An exposed strand flanked by nonpolar side chains poses a double problem: a binder must satisfy the backbone's hydrogen bonds while covering an oily surface bordered by charges. Here that site belongs to an AlpA family transcriptional regulator from Pseudomonadota.

Target sequence: MLSQSNLSAELERALIDRHGPMLPSRVLWKVLGYSSAAAWRQSIRRQTVPVPIFKLEGRSGYFALSRDVAQWMAQQRMTATEAADQKGGMS

Starting minibinder, 69 residues: MRPLSPAQRRGLDAMRRELPAYRIRLRRMRNGRLAAVIRWRPRGRRESPAAWERLIRVLAEHASEALSA

The two are predicted to dock like this:
């Protein structure tokens, strides 16, 4: 049974193994669940991206740490579990 | 020149100390977080893979503190 912190660590390792410790925009928006690159760019402009992002001048787009994305993913999983419990869960 | 909390200043100072080849600035986001804008400073020399790896390590170590609310 995974706690939020254990799940976050597992997700971080998986992201690092697949993409490295720093996620470029072309991967980042898909992992964060944006429906399109345009939606992603709008979220950046409106500053509604749910994780810290970095602008690396001379490189295209924005970046985020796999650690931060994994932590966000784990939090989203926790929220979904709480919603299921509110609906009465398995009982 | 916006005031930084002690934690934000510690993180920013650490990143600047460990990354002298980069210029690091902070920008406020609408959700209260800070974002970092980072530039390779040397002209005429390309950012090496080793410099890139160091950037990632230093951000992983210090960026959360520097960008804390």
């Amino acid at each position: 049974m995974l706690s939020q912190s254990n799940l976050s660590a597992e997700l971080e390792r998986a992201l690092i193994d697949r993409h490295g410790p720093m996620l470029p925009s072309r991967v980042l928006w898909k992992v964060l669940g944006y429906s399109s690159a345009a939606a992603w760019r709008q979220s950046i402009r409106r500053q509604t991206v749910p994780v810290p992002i970095f602008k690396l001048e001379g490189r295209s787009g924005y970046f985020a740490l796999s650690r931060d994305v994994a932590q966000w993913m784990a939090q989203q999983r926790m929220t979904a579990t709480e919603a299921a419990d509110q609906k009465g869960g398995m009982s | 020149m916006r005031p930084l909390s002690p934690a934000q200043r510690r993180g920013l100072d650490a990143m600047r100390r460990e990354l002298p080849a980069y210029r690091i600035r902070l920008r406020r986001m609408r959700n209260g977080r800070l974002a970092a804008v980072i530039r390779w400073r040397p002209r005429g020399r390309r950012e090496s893979p080793a410099a890139w790896e160091r950037l990632i390590r230093v951000l992983a170590e210090h960026a959360s503190e520097a960008l804390s609310a």

The binder's second strand pairs with target K55 and E57, while its second helix lies against target P21, M22, F54 and L65. All structures and binding changes are computed rather than measured, reflecting how a structure prediction model rates each variant's interface. Each mutant is made from the template, meaning the best binder so far.

## Mutant 1

Binder R27, in the first strand, has no steady target contact, while L59, in the second helix, rests against target L65. What does R27E/L59P do?

Result: The pair is predicted to be strongly deleterious, and no reliable binding pose emerges. Proline probably disrupts the helix, although the charge reversal may contribute.

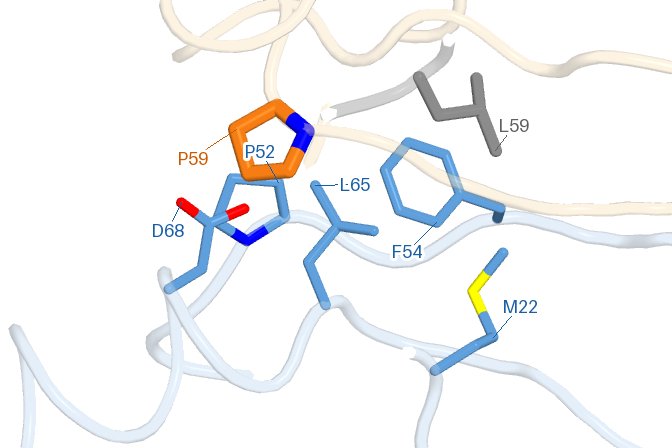
L59P laid onto the template's pose near target M22, F54 and L65, with the old side chain gray, the new one orange and target residues blue. Throughout, dashed lines are the polar contacts of just the one model drawn; the text goes by what most predictions agree on, which may be fewer bonds.

## Mutant 2

Binder R39, in the second strand, touches target E57, and A60, in the second helix, makes a backbone hydrogen bond to target R67. How does R39H/A60Y fare?

Result: It is predicted to be neutral and is not kept. H39 hydrogen-bonds to target E57, while Y60 contacts target P21, L65 and R67 and hydrogen-bonds to target E12. These added contacts bring no evident gain.

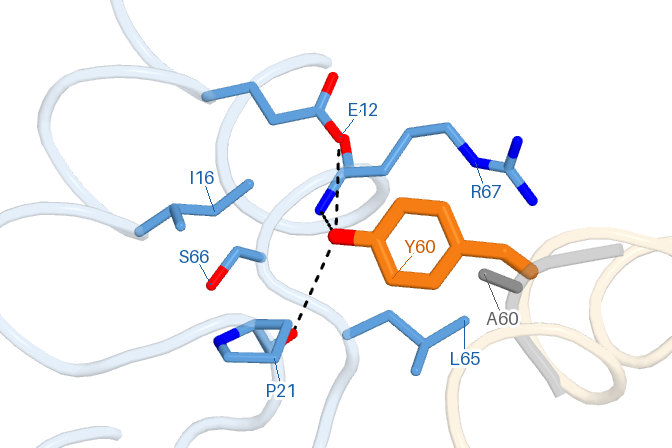
A60Y beside target E12, P21, L65 and R67.

## Mutant 3

What happens when L59F alone replaces the leucine facing target L65 with an aromatic ring?

Result: The mutation is predicted to be deleterious, leaving the binder's placement uncertain. Both residues are hydrophobic, so size or shape probably matters here.

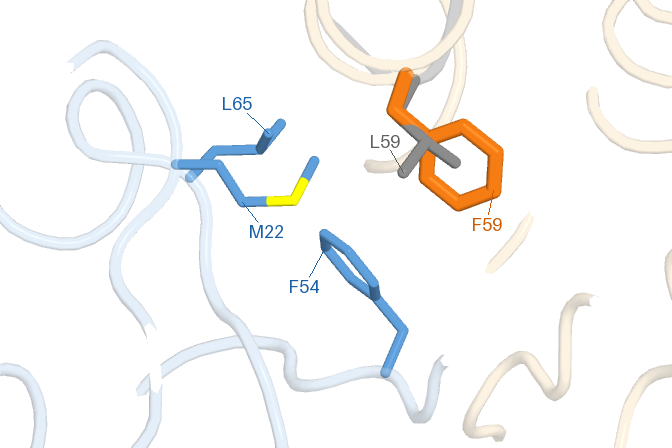
L59F with target M22, F54 and L65.

## Mutant 4

Binder R39 lies against target E57, and L67, late in the second helix, against target F54. What follows from R39V/L67V?

Result: A deleterious effect is predicted, with no dependable pose. Losing a positive charge near the glutamate, or nonpolar reach toward the ring, could be responsible.

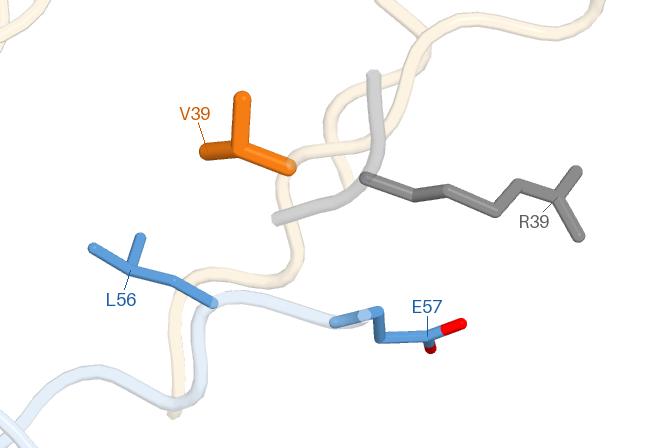
R39V laid onto the template's pose near target L56 and E57.

## Mutant 5

On the second helix, binder L59 meets target L65 and binder A63 meets target F54. What is the effect of L59V/A63V?

Result: This combination is predicted to be deleterious, and the binder cannot be placed reliably. Valine branches close to the backbone and suits helices poorly, which may matter at either position.

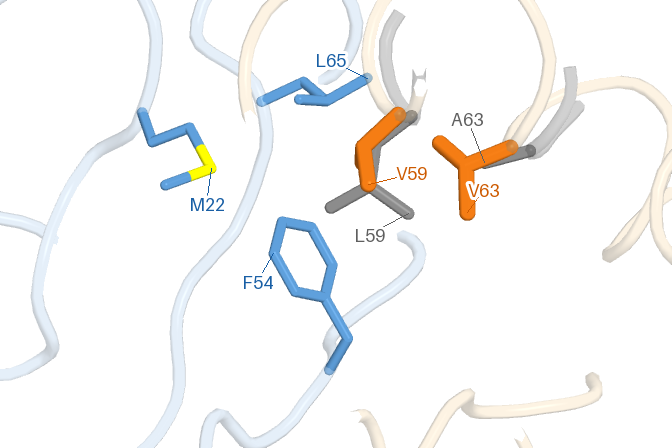
L59V/A63V with target M22, F54 and L65.

## Mutant 6

Binder V37, in the pairing strand, contacts target K55 and E57, while I56, in the second helix, contacts target P21 and M22. How does V37H/I56V compare?

Result: It is predicted to be beneficial and becomes the template. H37 still touches target K55, and V56 keeps both partners. Elsewhere, binder M29 meets target I53, binder R33 meets target P50, and binder N31 hydrogen-bonds to the backbone of target V49. The binder may settle differently, though neither mutation can be credited alone.

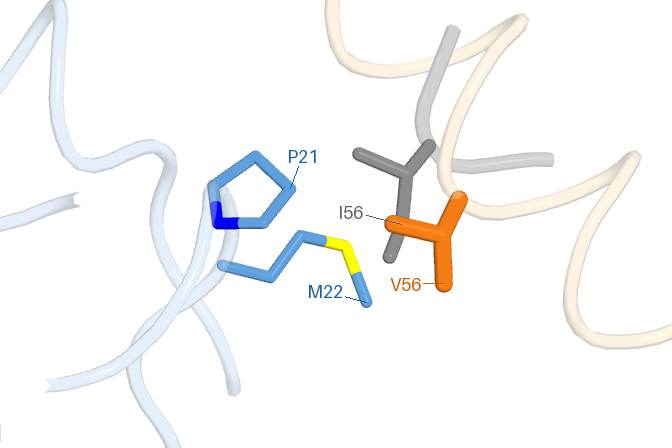
I56V beside target P21 and M22.

## Mutant 7

Binder L26, in the first strand, lacks a steady target partner. R33, in the second, touches target P50 and V51 and hydrogen-bonds to that proline's backbone. What does L26T/R33F do?

Result: The pair is predicted to be beneficial and is carried forward. F33 spans target P50, V51 and P52, although the salt bridge from binder R39 to target E57 and the contact of binder L67 with target F54 disappear. A ring plausibly suits this nonpolar loop, but T26, still without steady contact, may also contribute.

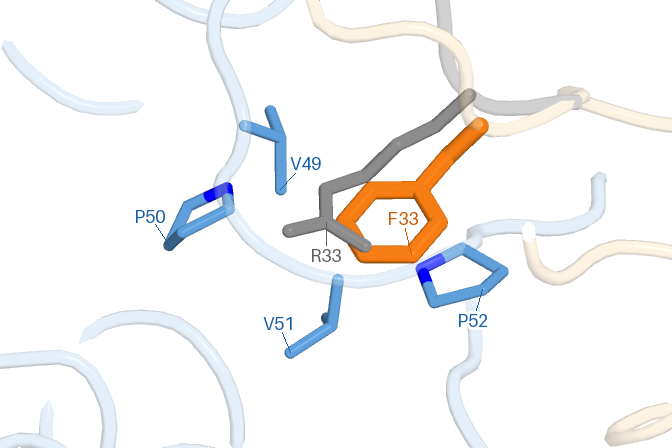
R33F against target V49, P50, V51 and P52.

## Mutant 8

Binder L34, in the second strand, grazes target P52 and I53, and A63 now rests on target L65. How does L34F/A63S fare?

Result: It is predicted to be deleterious. F34 remains peripheral, while S63 touches target F54, as do binder A36 and L67. A hydroxyl in nonpolar surroundings may be costly, but the contacts do not settle the cause.

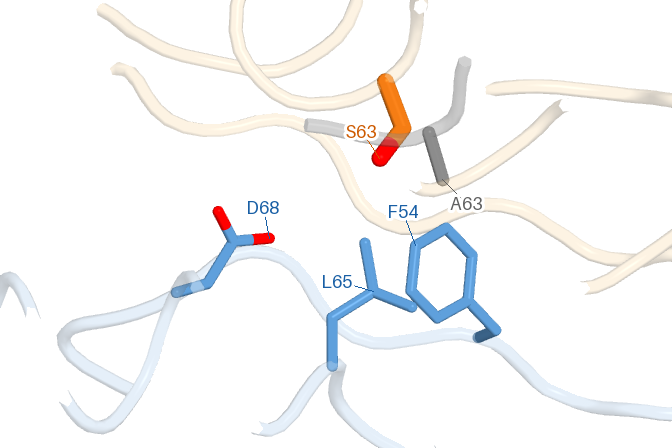
A63S with target F54, L65 and D68.

## Mutant 9

Binder loop residue N31 hydrogen-bonds to the backbone of target V49, and A36 pairs backbone to backbone with target I53 and K55. What follows from N31A/A36E?

Result: A strongly deleterious effect is predicted, without a trustworthy pose. Alanine lacks asparagine's hydrogen-bonding side chain, and glutamate may force bulk and charge against the target strand.

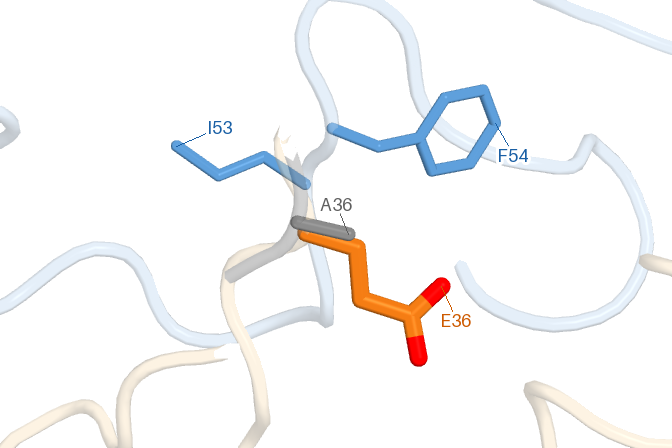
A36E beside target I53 and F54.

## Mutant 10

What does A36M do on its own, placing an uncharged side chain where the binder pairs with target I53 and K55?

Result: It is predicted to be strongly deleterious. M36 touches target F54 and stays paired with target K55, but loses the backbone bond to target I53. The longer side chain probably wedges the strands apart.

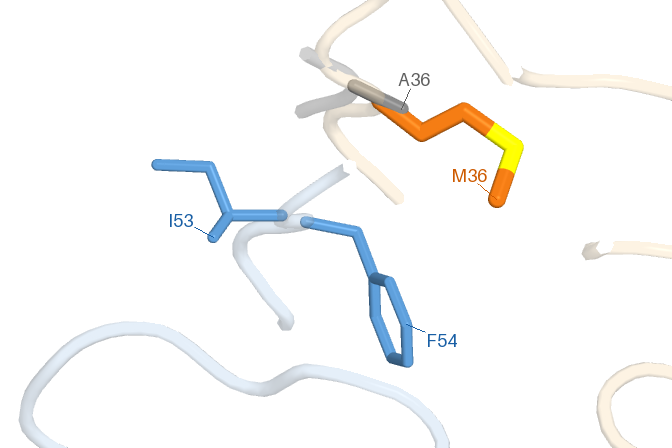
A36M beside target I53 and F54.

## Mutant 11

Binder M29, in the first strand, lies against target Q47 and I53. What is the effect of M29Y?

Result: This mutation is predicted to be beneficial and joins the template. Y29 keeps the same partners, binder L67 regains target F54, and binder R30 stops resting against target Q47. These shifts do not clearly explain the gain.

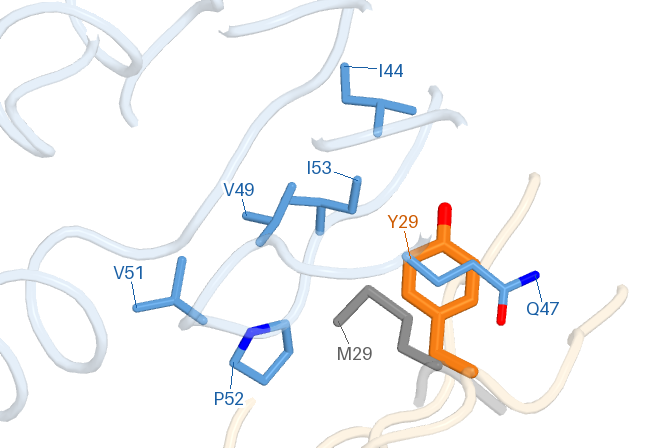
M29Y among target I44, Q47, V49 and I53.

## Mutant 12

Binder Y29 contacts target Q47 and I53. What happens when Y29S removes its ring?

Result: The change is predicted to be neutral, and the template keeps Y29. S29 only brushes target Q47, while binder R30 settles against that residue again, perhaps compensating. The ring appears dispensable.

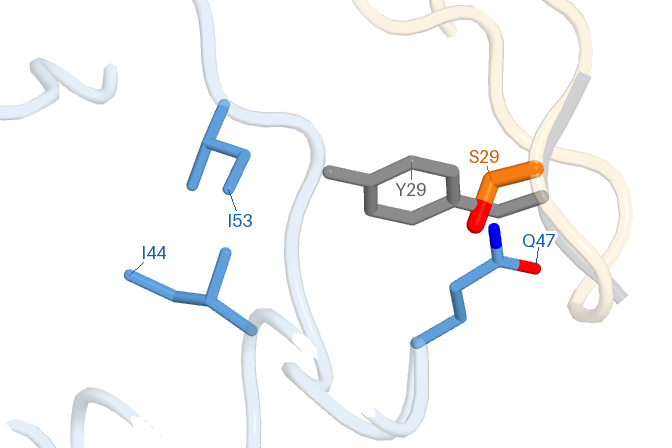
Y29S with target I44, Q47 and I53.

## Mutant 13

Binder Y29 touches target Q47 and I53, and the adjoining loop residue R30 makes a backbone hydrogen bond to target Q47. How does Y29F/R30K compare?

Result: It is predicted to be neutral, leaving the template unchanged. Those contacts persist, and K30 also leans on target Q47, suggesting that neither the hydroxyl nor the guanidinium group is essential.

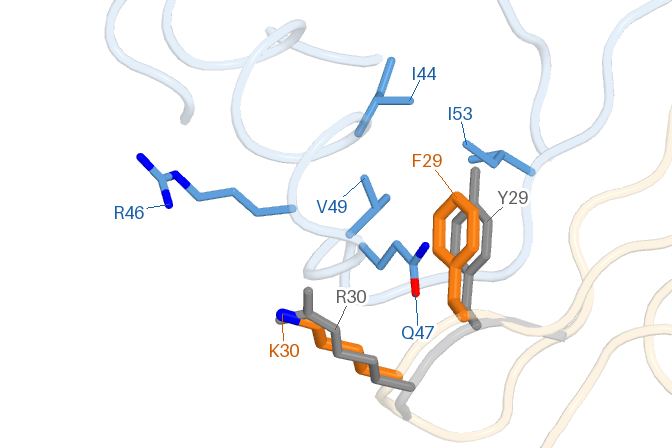
Y29F/R30K near target R46, Q47 and I53.

## Mutant 14

Binder H37 touches target K55, while I38 pairs with the backbone of target K55 and E57 and covers target L56. What does H37D/I38K do?

Result: The pair is predicted to be strongly deleterious, with no convincing pose. Aspartate is a poor strand former, and lysine would put charge against a leucine, so either could undermine the pairing.

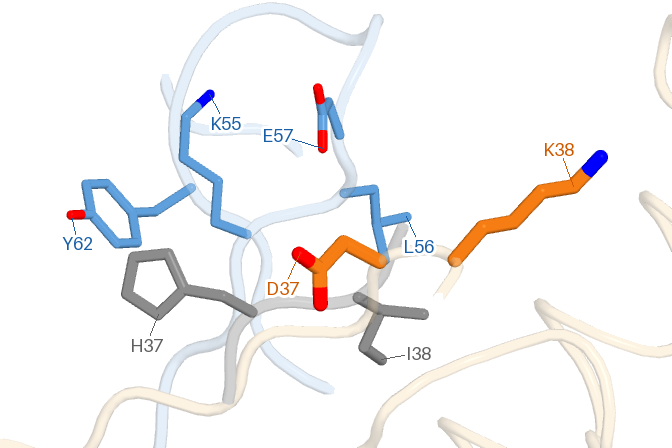
H37D/I38K laid onto the template's pose near target K55, L56, E57 and Y62.

## Mutant 15

Binder Y29 contacts target Q47 and I53, and H37 contacts target K55. Binder A35 only skims target I53, as A60 does target P21 and L65. What follows from Y29L/A35L/H37E/A60V?

Result: The set is predicted to be beneficial and becomes the template. L35 reaches target I53 and Y62, while V60 rests on target P21 and makes a backbone hydrogen bond to target R67. L29 retains only target Q47, and E37 scarcely meets target K55. Fuller nonpolar packing at 35 and 60 is a plausible reason, though no mutation is tested alone.

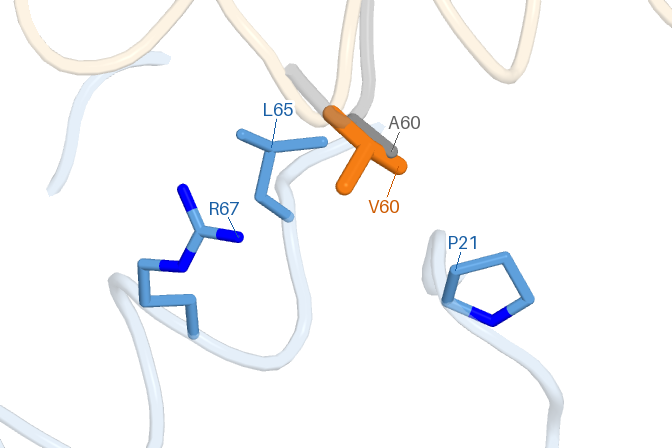
A60V with target P21, L65 and R67.

## Mutant 16

Binder L35 lies against target I53 and Y62, and E37 lightly touches target K55. How does L35M/E37P fare?

Result: It is predicted to be strongly deleterious. The contacts do not explain this: both positions keep their partners, and binder A36 even gains a backbone bond to target I53. Proline may strain the strand, though methionine could share responsibility.

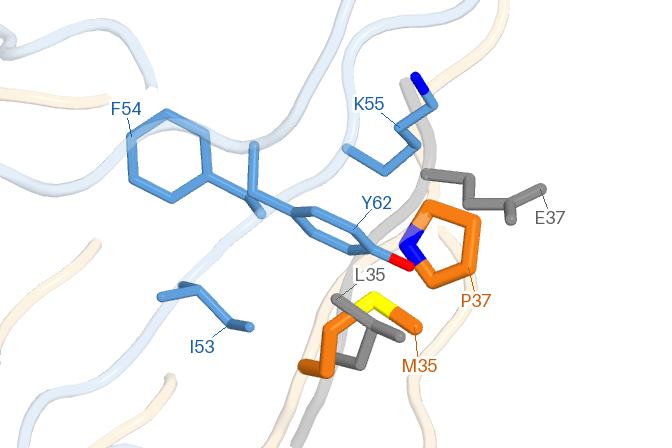
L35M/E37P near target I53, F54, K55 and Y62.

## What the predictions favor

Mutant 15 is the best overall, carrying L26T/M29L/R33F/A35L/V37E/I56V/A60V. Its interface is confidently modelled, and its predicted binding is far better than that of the start.

Final sequence: MRPLSPAQRRGLDAMRRELPAYRIRTRRLRNGFLLAEIRWRPRGRRESPAAWERLVRVLVEHASEALSA

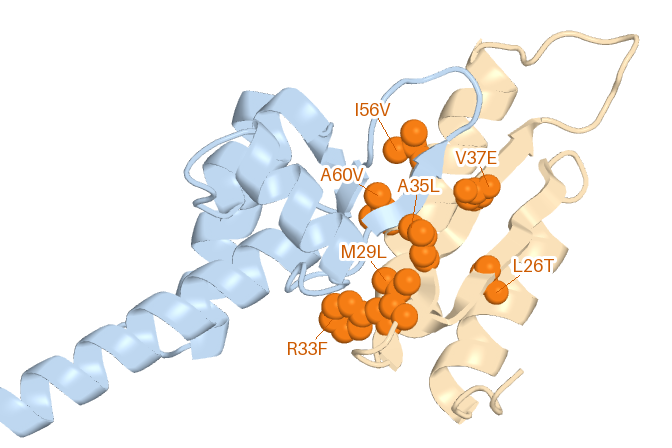
The final complex, with the target pale blue, the binder pale orange and side chains that differ from the start as orange spheres.

The predictions favor a binder strand paired with target K55 and E57, with a small alanine at 36 and a nonpolar isoleucine at 38 over target L56. Favored combinations add an aromatic ring at 33 against the target's proline-rich loop and leucine at 35 against target I53 and Y62. Binder position 29 accepts varied side chains.

On the binder's helix, the favored arrangement keeps W52, L59, a small A63 and L67 against the nonpolar patch, with V60 on target P21. Around this core, binder R30, N31 and S64 supply hydrogen bonds, and binder R39 and E47 form salt bridges with target E57 and R59, respectively.

The predictions most directly disfavor bulk at binder position 36 and phenylalanine at 59. Combined mutations also argue against proline within the contacting helix or strand, charge at 38, and serine or valine at 63.